# Antibody Fv designs against the chaperone NapD

Target NapD, whose residues appear without a prefix: MPIGGFVVNAQPEFVNEVAGELSDIDDVEVYGFDEKGNIVAVIDSESSTIMEAQVKKIEGLDSVLTVGVAYLHAEDEVEKIENGELVIDNPFQNRKKH

Starting Fv, with heavy (H:) and light (L:) chains each numbered sequentially: VH: EVQLQESGPSLVKPSQTLSLTCSVTGDSIAYQQWSWIRKFPGNKLEYMGYITFSGTAVYHPSLKSRISITRDTSKNQHYLQLSSVTTEDTATYYCANIFQAYWGEGTLVTVSA VL: DIVLTQSPATLSVTPGDSVSLSCRASQSISKVLHWYQQKSHESPRLLIKYTKKLISGIPSRFSGSGSGTDFTLSINSVETEDFGMYFCQQMKSLPYTFGGGTKLEIK

The two are predicted to dock like this:
């Protein structure tokens, strides 16, 4: 299953509400936000097609200004990272809950 | 797997600065949001503030003049300093990551002459 | 400050009963409300975030609903391990605040 890290930029006065809206989207986990309206979100979905659909949903939210990609890994790369066969500089890989 | 542990003095005198450390194991504190929450006698909870993934701190307005939340990503620790304490600051202090549902065990700090 | 009023203050039930705990906000908090359980001498345990999203590892007998100012935590068929304090918390606007709690106790 592909995994991607994203920075969602929202209007700062609505950042908490946008974080809630993101948390309602399937396969999306919010990791935090800052005072400038930047929200760190991770998407771990069954396919790249589903991931694109989730990104489009996020981009369509009223208070979302931009969605930037921080990293993106294919299903086989994710499996190798989880098995310890591939080591990458991605702070989100080891934070998935069981 | 992920553990948070508060450490620091259990007794602080009035007018002194309370300093606490939250040590995180099993995950990196980078790119996440970390909070300090305290529970007063009588079961009242107060959200004191947090440090954002970019390292900027955000504070409860009533504490803003005497609170500092900082971090050291190389030690995987974040910190609370609360200056000019009074007996009203007696509480159990927790560090937490609300989004990932990580909570420390809490540490009781008593402010007494 | 946004005041969260939880009711009832104490709820006495027999294991197997289904219950609802209320949290009311003094102004709209949209859906930015979280529910915690806290047992004696333990840390708060997040049960539900953003009104209805169940945290991984929390039993499915817990559920949340509501929007705006009126929120409910429901427990379907209370188990003995569920007795303790329950708090709601808003993160819509600073200062973030907690409710006063509901004590769920054995009848």
């Amino acid at each position: 299953m592909p995994i991607g890290g994203f920075v969602v930029n929202a209007q700062p006065e609505f950042v908490n509400e946008v974080a809630g809206e993101l948390s309602d989207i399937d396969d999306v986990e919010v990791y935090g936000f800052d005072e400038k309206g930047n929200i760190v979100a991770v998407i771990d979905s069954e396919s790249s097609t589903i991931m694109e659909a989730q990104v489009k949903k996020i981009e369509g939210l009223d208070s979302v200004l931009t969605v930037g990609v921080a990293y993106l890994h294919a299903e086989d790369e994710v499996e190798k990272i989880e098995n310890g066969e591939l080591v990458i500089d991605n702070p989100f890989q080891n934070r998935k809950k069981h | 797997e992920v553990q948070l542990q508060e450490s620091g003095p259990s007794l602080v005198k009035p007018s002194q600065t309370l300093s606490l450390t939250c040590s995180v194991t099993g995950d990196s504190i980078a790119y996440q949001q970390w909070s300090w929450i305290r529970k007063f006698p009588g079961n009242k909870l107060e959200y004191m503030g947090y440090i954002t993934f970019s390292g900027t701190a955000v504070y409860h307005p009533s504490l803003k003049s005497r609170i500092s939340i900082t971090r050291d990503t190389s030690k995987n620790q974040h910190y609370l300093q609360l200056s000019s304490v009074t007996t009203e600051d007696t509480a159990t202090y927790y560090c937490a990551n609300i989004f990932q549902a990580y909570w420390g065990e809490g540490t009781l700090v008593t402010v007494s002459a | 400050d946004i005041v969260l009023t939880q009711s009832p203050a104490t709820l006495s039930v027999t294991p197997g009963d289904s219950v609802s705990l209320s949290c009311r906000a003094s102004q709209s908090i949209s859906k930015v409300l979280h529910w915690y359980q806290q047992k004696s001498h333990e840390s708060p345990r997040l049960l539900i975030k953003y009104t209805k999203k169940l945290i991984s590892g929390i039993p499915s007998r817990f559920s949340g609903s509501g929007s705006g100012t009126d929120f409910t935590l429901s427990i379907n068929s209370v188990e003995t391990e569920d007795f303790g304090m329950y708090f709601c918390q808003q993160m819509k606007s600073l200062p973030y605040t907690f409710g006063g709690g509901t004590k769920l106790e054995i009848k």

Every structure and binding outcome described here was predicted computationally rather than measured.

## Design 1: H:F99D and L:Y50F

H:F99 in CDR-H3 lay against the target strand from V30 to F33, and L:Y50 in CDR-L2 against helix residues A19, G20 and S23. Following H:F99D and L:Y50F, the binder was predicted to bind far more weakly. No reliable pose emerged. Burying a carboxylate against a largely nonpolar patch was probably costly, although the mutations were not separated.

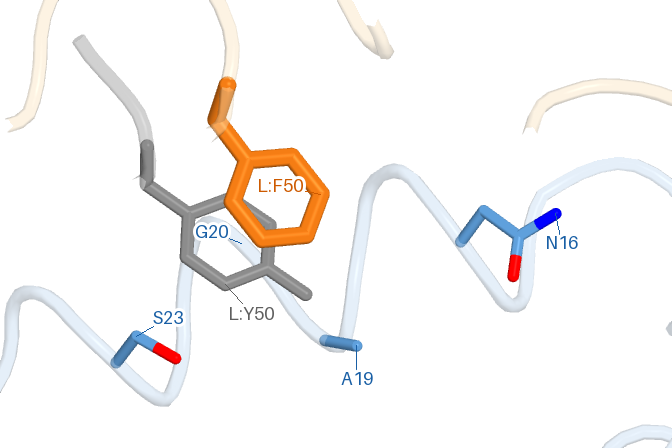
L:Y50F near N16, A19, G20 and S23, with the old side chain gray, the new one orange and target residues blue. Here and below, any dashes link polar atoms that lie close in one sampled model; the text counts only contacts that most of the models share.

## Design 2: H:F53Y and L:Y50G

H:F53 in CDR-H2 touched F33, D34, N38 and V40, while L:Y50 covered the helix. With H:F53Y and L:Y50G, the complex showed impaired predicted binding. Its pose was uncertain, leaving open whether the added hydroxyl or the flexible glycine was responsible.

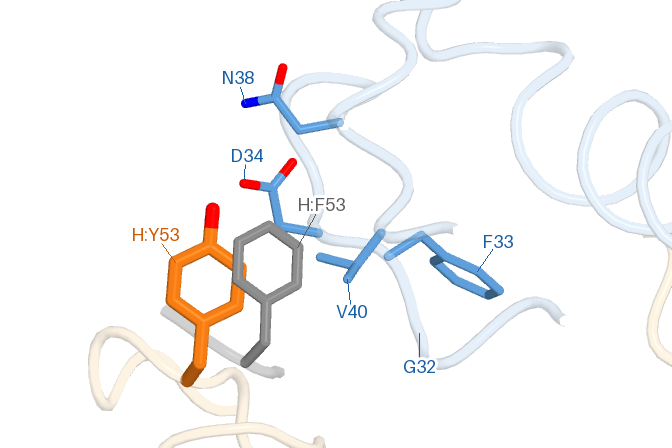
H:F53Y near F33, D34, N38 and V40, with the variant laid onto the earlier pose.

## Design 3: L:S30K and L:K53I

L:S30 in CDR-L1 rested on E17, and L:K53 in CDR-L2 hydrogen-bonded to the S23 backbone. Next to the current lead, still the starting Fv, the L:S30K/L:K53I variant was predicted to bind about equally well and was not kept. L:K30 formed a salt bridge with E17, while L:I53 traded the hydrogen bond for packing on S23 and D24. The effects may have been small or may have cancelled.

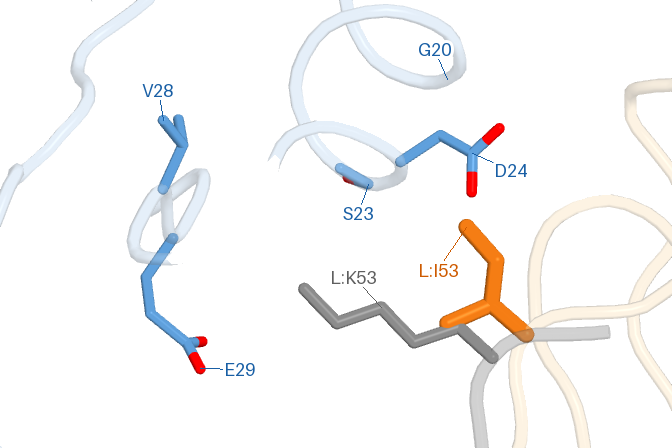
L:K53I near S23 and D24.

## Design 4: H:Q32K and H:F99L

H:Q32 in CDR-H1 touched R95, and H:F99 spanned V30 to F33. Once H:Q32K and H:F99L were made, the binder was expected to grip more tightly, and it became the current lead. H:K32 lay against target Y31, and H:L99 against F33 only. Lysine's long methylene chain may suit an aromatic face, and leucine kept position 99 hydrophobic, but neither could be credited alone.

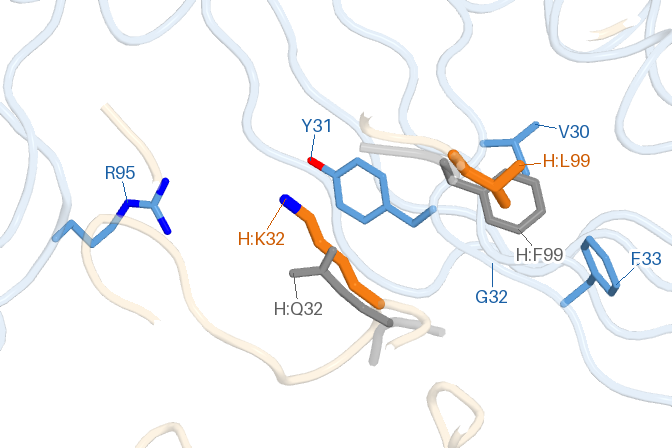
H:F99L and H:Q32K near target V30, Y31, G32, F33 and R95.

## Design 5: H:V58Q and L:Y50T

H:V58 in CDR-H2 grazed E35, and L:Y50 contacted A19 and G20. Carrying H:V58Q and L:Y50T, the modelled complex appeared less stable than the current lead. H:Q58 packed against E35, L:T50 reached only G20, and L:K92 gained a hydrogen bond to the E13 backbone. A longer side chain may fit poorly beside E35, though the threonine could also have contributed.

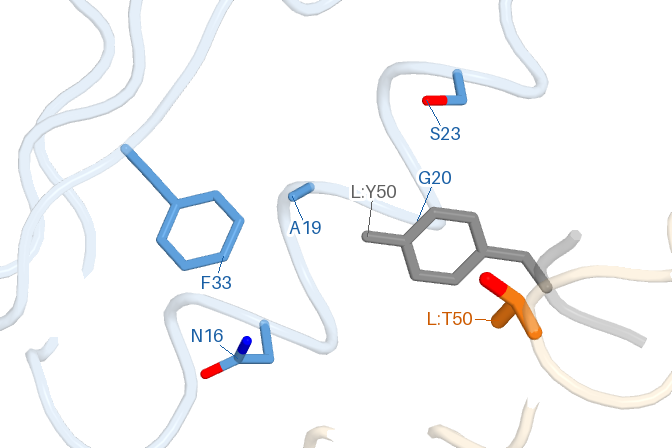
L:Y50T near A19, G20 and S23.

## Design 6: L:K92R

L:K92 in CDR-L3 packed against E17 and formed a salt bridge with it. Following L:K92R, the binder was predicted to bind about as strongly as before, so lysine stayed. Arginine still touched E17 but exchanged the salt bridge for a hydrogen bond to the E13 backbone, apparently an even trade.

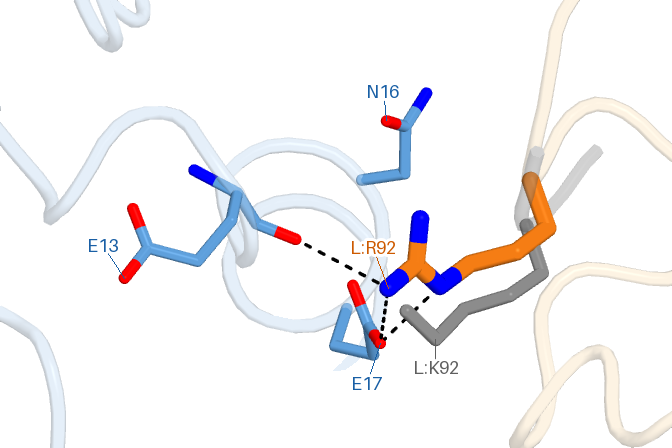
L:K92R near E13, N16 and E17.

## Design 7: H:Q33Y and L:K92H

H:Q33 in CDR-H1 paired its backbone with that of target Y31 and also hydrogen-bonded to the F33 backbone. L:K92 paired with E17. After H:Q33Y and L:K92H, computed binding was severely impaired. No dependable pose was found. A rigid ring may have disrupted hydrogen bonding along the strand, while histidine largely removed the positive charge near E17.

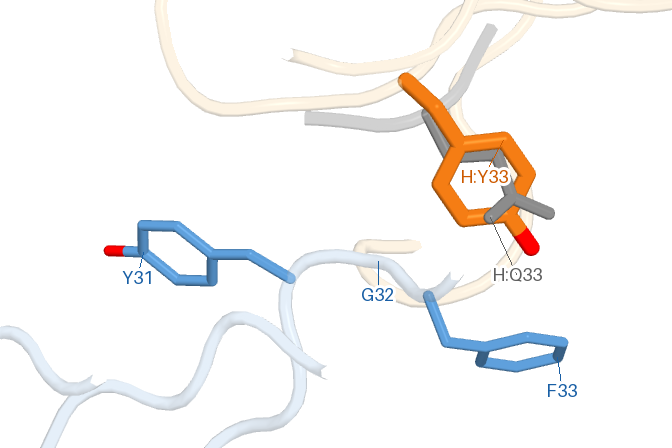
H:Q33Y near target Y31, G32 and F33.

## Design 8: H:K32T and H:V58F

H:K32 lay on target Y31, and H:V58 brushed E35. Compared with the current lead, the H:K32T/H:V58F variant was predicted to bind worse. H:T32 still touched target Y31 and H:F58 packed on E35, so the contacts did not explain the decline. As in design 5, a larger residue at H:58 accompanied a loss.

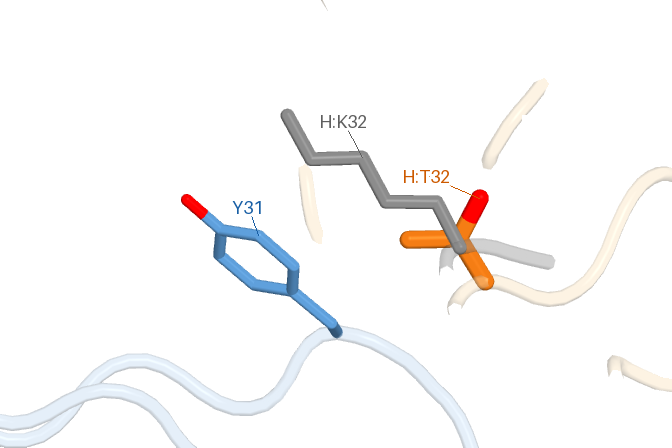
H:K32T beside target Y31.

## Design 9: H:Y50L and H:L99A

H:Y50 in CDR-H2 lightly touched F33, against which H:L99 packed. With H:Y50L and H:L99A in place, the binder was expected to grip more loosely than the current lead. H:L50 had no lasting target contact, and H:A99 only skimmed target V30 and Y31. Both had withdrawn from F33, probably leaving its ring poorly covered.

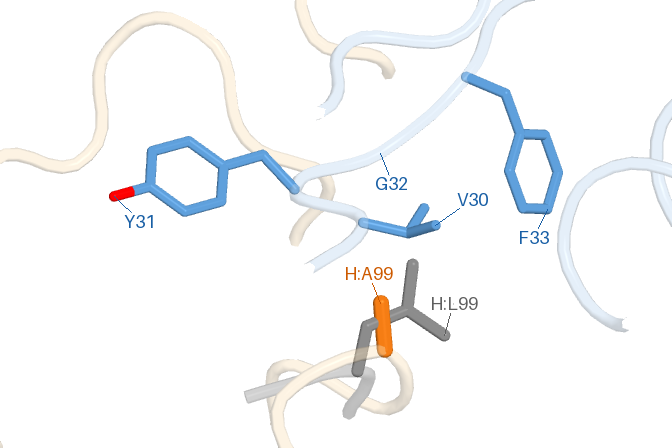
H:L99A near target V30, Y31, G32 and F33.

## Design 10: H:Y50W and L:Y50R

H:Y50 grazed F33, while L:Y50 sat on A19 and G20. Carrying H:Y50W and L:Y50R, the predicted complex appeared much less stable than the current lead. H:W50 still only grazed F33, and L:R50 touched G20. Packing was lost between H:F53 and D34, L:S30 and E17, and L:V32 and N16, suggesting that one or both bulky replacements had shifted the Fv.

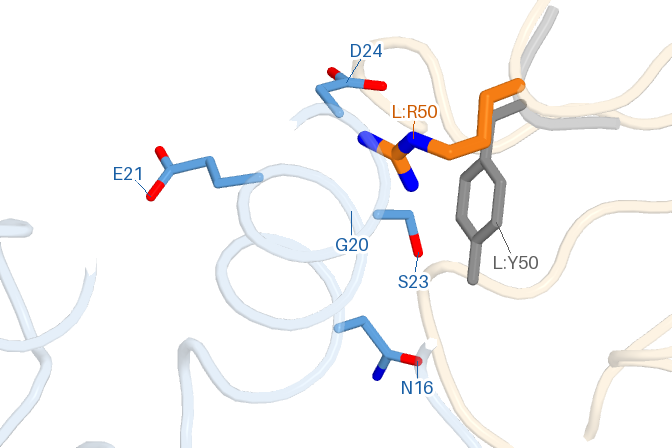
L:Y50R near N16, G20, S23 and D24, with the old binder laid onto the new pose.

## Design 11: H:L99R and L:Y50N

H:L99 covered F33, and L:Y50 touched A19 and G20. Following H:L99R and L:Y50N, the binder was predicted to bind far more weakly. It could not be placed with confidence. Together with design 1, this suggested that H:99 tolerates neither charge, although L:Y50 had changed both times.

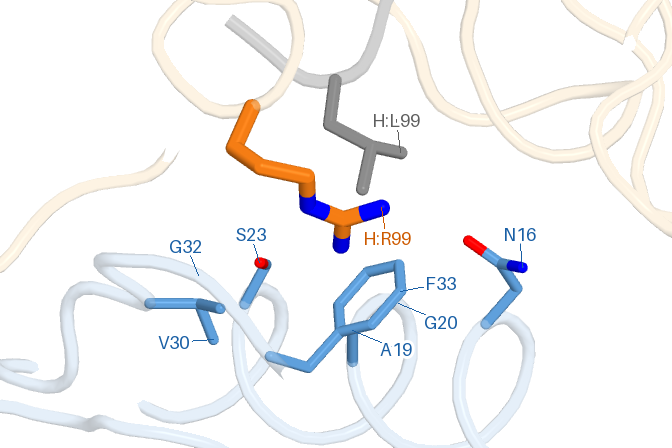
H:L99R near V30, G32 and F33.

## Design 12: H:S54D

H:S54 in CDR-H2 had no persistent target contact. Following H:S54D, the complex showed improved predicted binding, making this the current lead. H:D54 packed on Q93 despite lying near the like-charged D34. H:A30 gained a backbone hydrogen bond to N90, and H:Y31 met target Y31. H:T52 swapped packing on D34 for a hydrogen bond to the F33 backbone, and H:F53 left N38. Aspartate seemed to favor a pose engaging the target's C-terminal segment, which may have outweighed the repulsion.

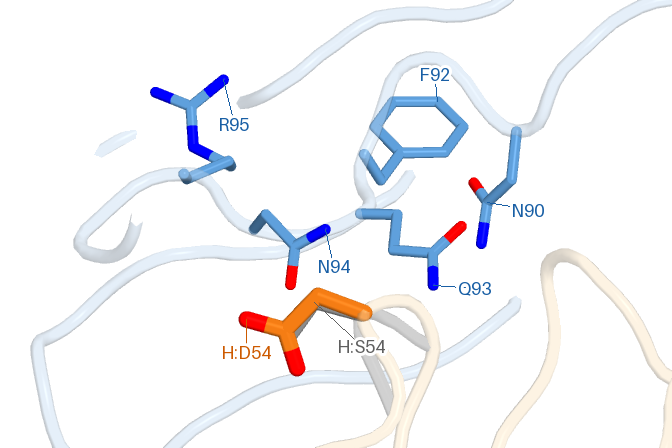
H:S54D near N90, F92 and Q93, with the old binder laid onto the new pose.

## Design 13: H:K32G and H:D54S

H:K32 rested on target Y31, and H:D54 on Q93. Next to the current lead, the H:K32G/H:D54S variant was predicted to bind much worse. H:G32 scarcely reached target Y31, and H:S54 made no stable contact. H:A30 lost N90, and H:Y31 lost both N90 and target Y31. H:F53 returned to N38 and L:K49 formed a salt bridge with E29, without compensating. The reversion probably undid the previous gain, and glycine may have deepened the loss.

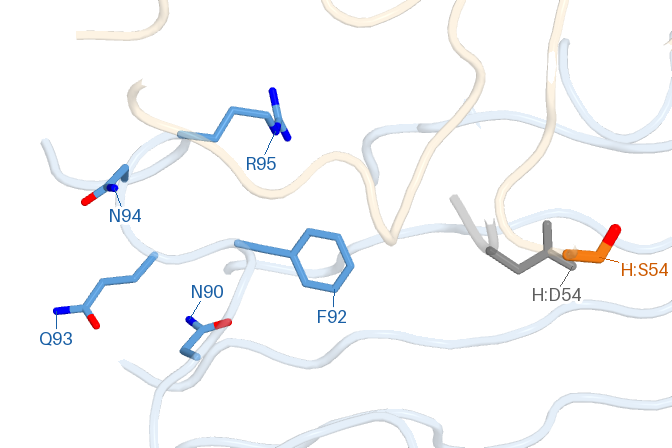
H:D54S near N90, F92 and Q93.

## Design 14: H:T52Y and L:Y96H

H:T52 in CDR-H2 hydrogen-bonded to the F33 backbone, and L:Y96 in CDR-L3 to E35. Once H:T52Y and L:Y96H were made, the expected grip was far looser than the current lead's. H:Y52 packed on F33 and D34 and bonded to the E35 backbone, but L:H96 lost steady contact. H:Q33 no longer packed on F33, nor H:V58 on E35. The new ring may have displaced its neighbors, and histidine may have been too short.

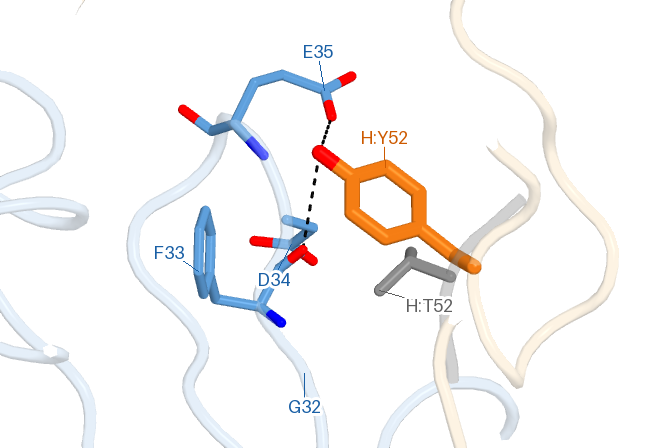
H:T52Y near F33, D34 and E35.

## Design 15: H:D54F and L:K92Y

H:D54 touched Q93 near D34. L:K92 had a salt bridge to E17 and backbone-mediated hydrogen bonds with E13 and N16. Carrying H:D54F and L:K92Y, the modelled complex appeared less stable than the current lead. H:F54 moved onto N38, and L:Y92 kept only the N16 bond. As in design 13, CDR-H1 lost its N90 contacts while L:K49 paired with E29. This again suggested that aspartate supported the favored pose, though losing the lysine may also have mattered.

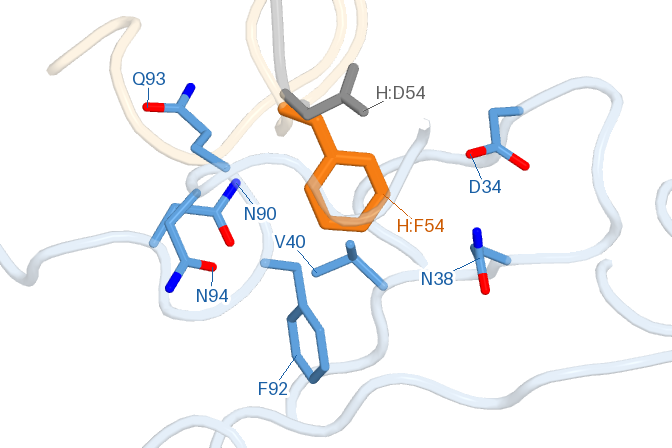
H:D54F near D34, N38 and Q93.

## Design 16: H:Y50I

In the current lead, H:Y50 hydrogen-bonded to E35. Following H:Y50I, the binder was predicted to bind more weakly. Isoleucine made no lasting target contact, H:Q33 and H:T52 lost interactions with F33, and H:V58 left E35. New contacts between L:Y50 and N16 did not make up for this. Tyrosine's reach and hydroxyl probably helped seat CDR-H2, consistent with the losses in the leucine and tryptophan designs.

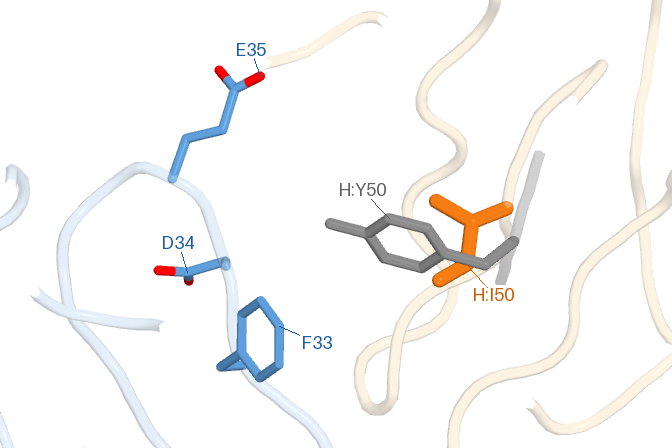
H:Y50I near F33, D34 and E35.

## Design 17: H:Y31N and H:V58A

H:Y31 in CDR-H1 packed on target Y31, I88, N90, P91 and F92 and hydrogen-bonded to the D89 backbone. H:V58 touched E35. With H:Y31N and H:V58A, computed binding improved, and this became the current lead. H:N31 retained only target Y31 and F92, while H:A58 still touched E35. H:Y50 gained packing on E35 and H:T52 on F33, and framework H:R71 hydrogen-bonded to Q93. Smaller side chains may have let the heavy chain settle closer, though their separate effects were unknown.

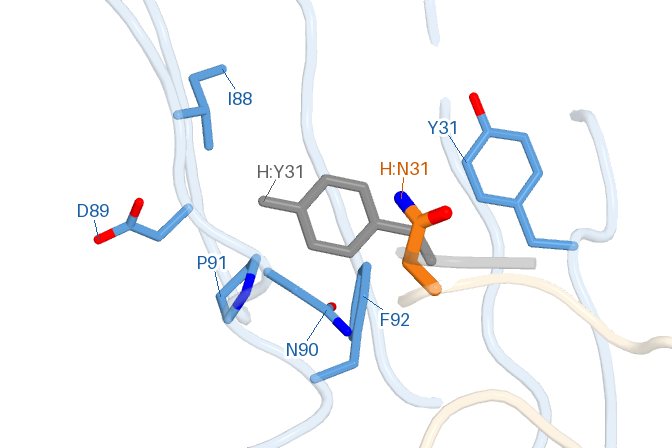
H:Y31N near target Y31 and I88 through F92.

## Design 18: L:Y50S

L:Y50 lay across A19, G20 and S23. Next to the current lead, the L:Y50S variant was predicted to bind about equally well and was not adopted. Serine only brushed G20, so the ring's packing appeared dispensable here. Earlier losses involving L:Y50 may therefore have come from the accompanying mutations or the particular replacements.

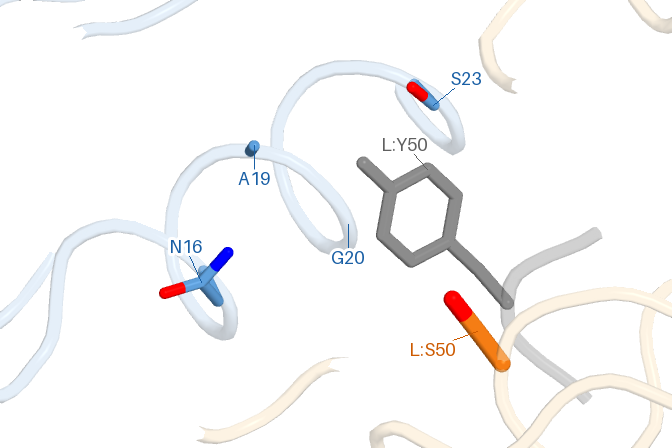
L:Y50S near A19, G20 and S23.

## The best design

Design 17 was the best overall, carrying H:Y31N, H:Q32K, H:S54D, H:V58A and H:F99L. Its modelled interface was confident, and it was predicted to bind far better than the starting Fv.

Final sequence: VH: EVQLQESGPSLVKPSQTLSLTCSVTGDSIANKQWSWIRKFPGNKLEYMGYITFDGTAAYHPSLKSRISITRDTSKNQHYLQLSSVTTEDTATYYCANILQAYWGEGTLVTVSA VL: DIVLTQSPATLSVTPGDSVSLSCRASQSISKVLHWYQQKSHESPRLLIKYTKKLISGIPSRFSGSGSGTDFTLSINSVETEDFGMYFCQQMKSLPYTFGGGTKLEIK

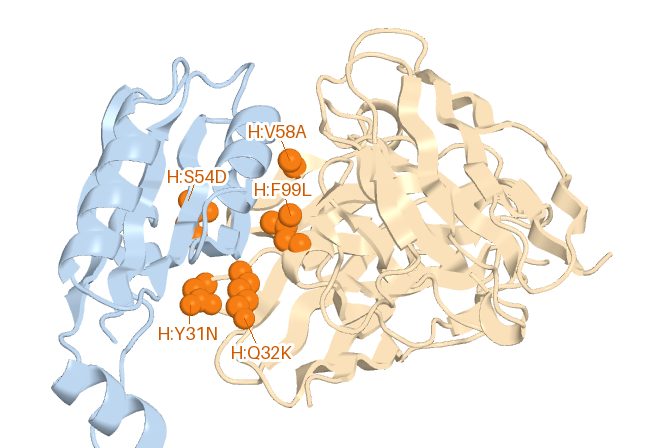
The final complex, with the target pale blue, the binder pale orange and side chains differing from the start as orange spheres.

## What NapD wants from a binder

The predictions favored a heavy chain fitted closely to the target stretch from V30 to E35. H:Q33 and a compact H:T52 hydrogen-bonded to its backbone, H:L99 and H:F53 supplied hydrophobic cover for F33, and H:K32 lay against target Y31. Tyrosine at H:50, bonding to E35, and aspartate at H:54, reaching Q93, had the clearest support, because single mutations tested both. Smaller residues at H:31 and H:58 were favored as a pair.

The light chain held the helix around N16 and E17 through L:S30, L:V32, L:M91, L:K92 and L:Y96. Lysine or arginine served at L:92, and tyrosine or serine at L:50.

The predictions argued against replacing H:Y50 or H:D54. Less certainly, since these mutations came in pairs, they disfavored charge or alanine at H:99, tyrosine at H:33 or H:52, short residues at H:32 and larger ones at H:58. Added contacts alone were a poor guide to predicted affinity, and how a side chain affected its neighbors' fit often seemed to matter more.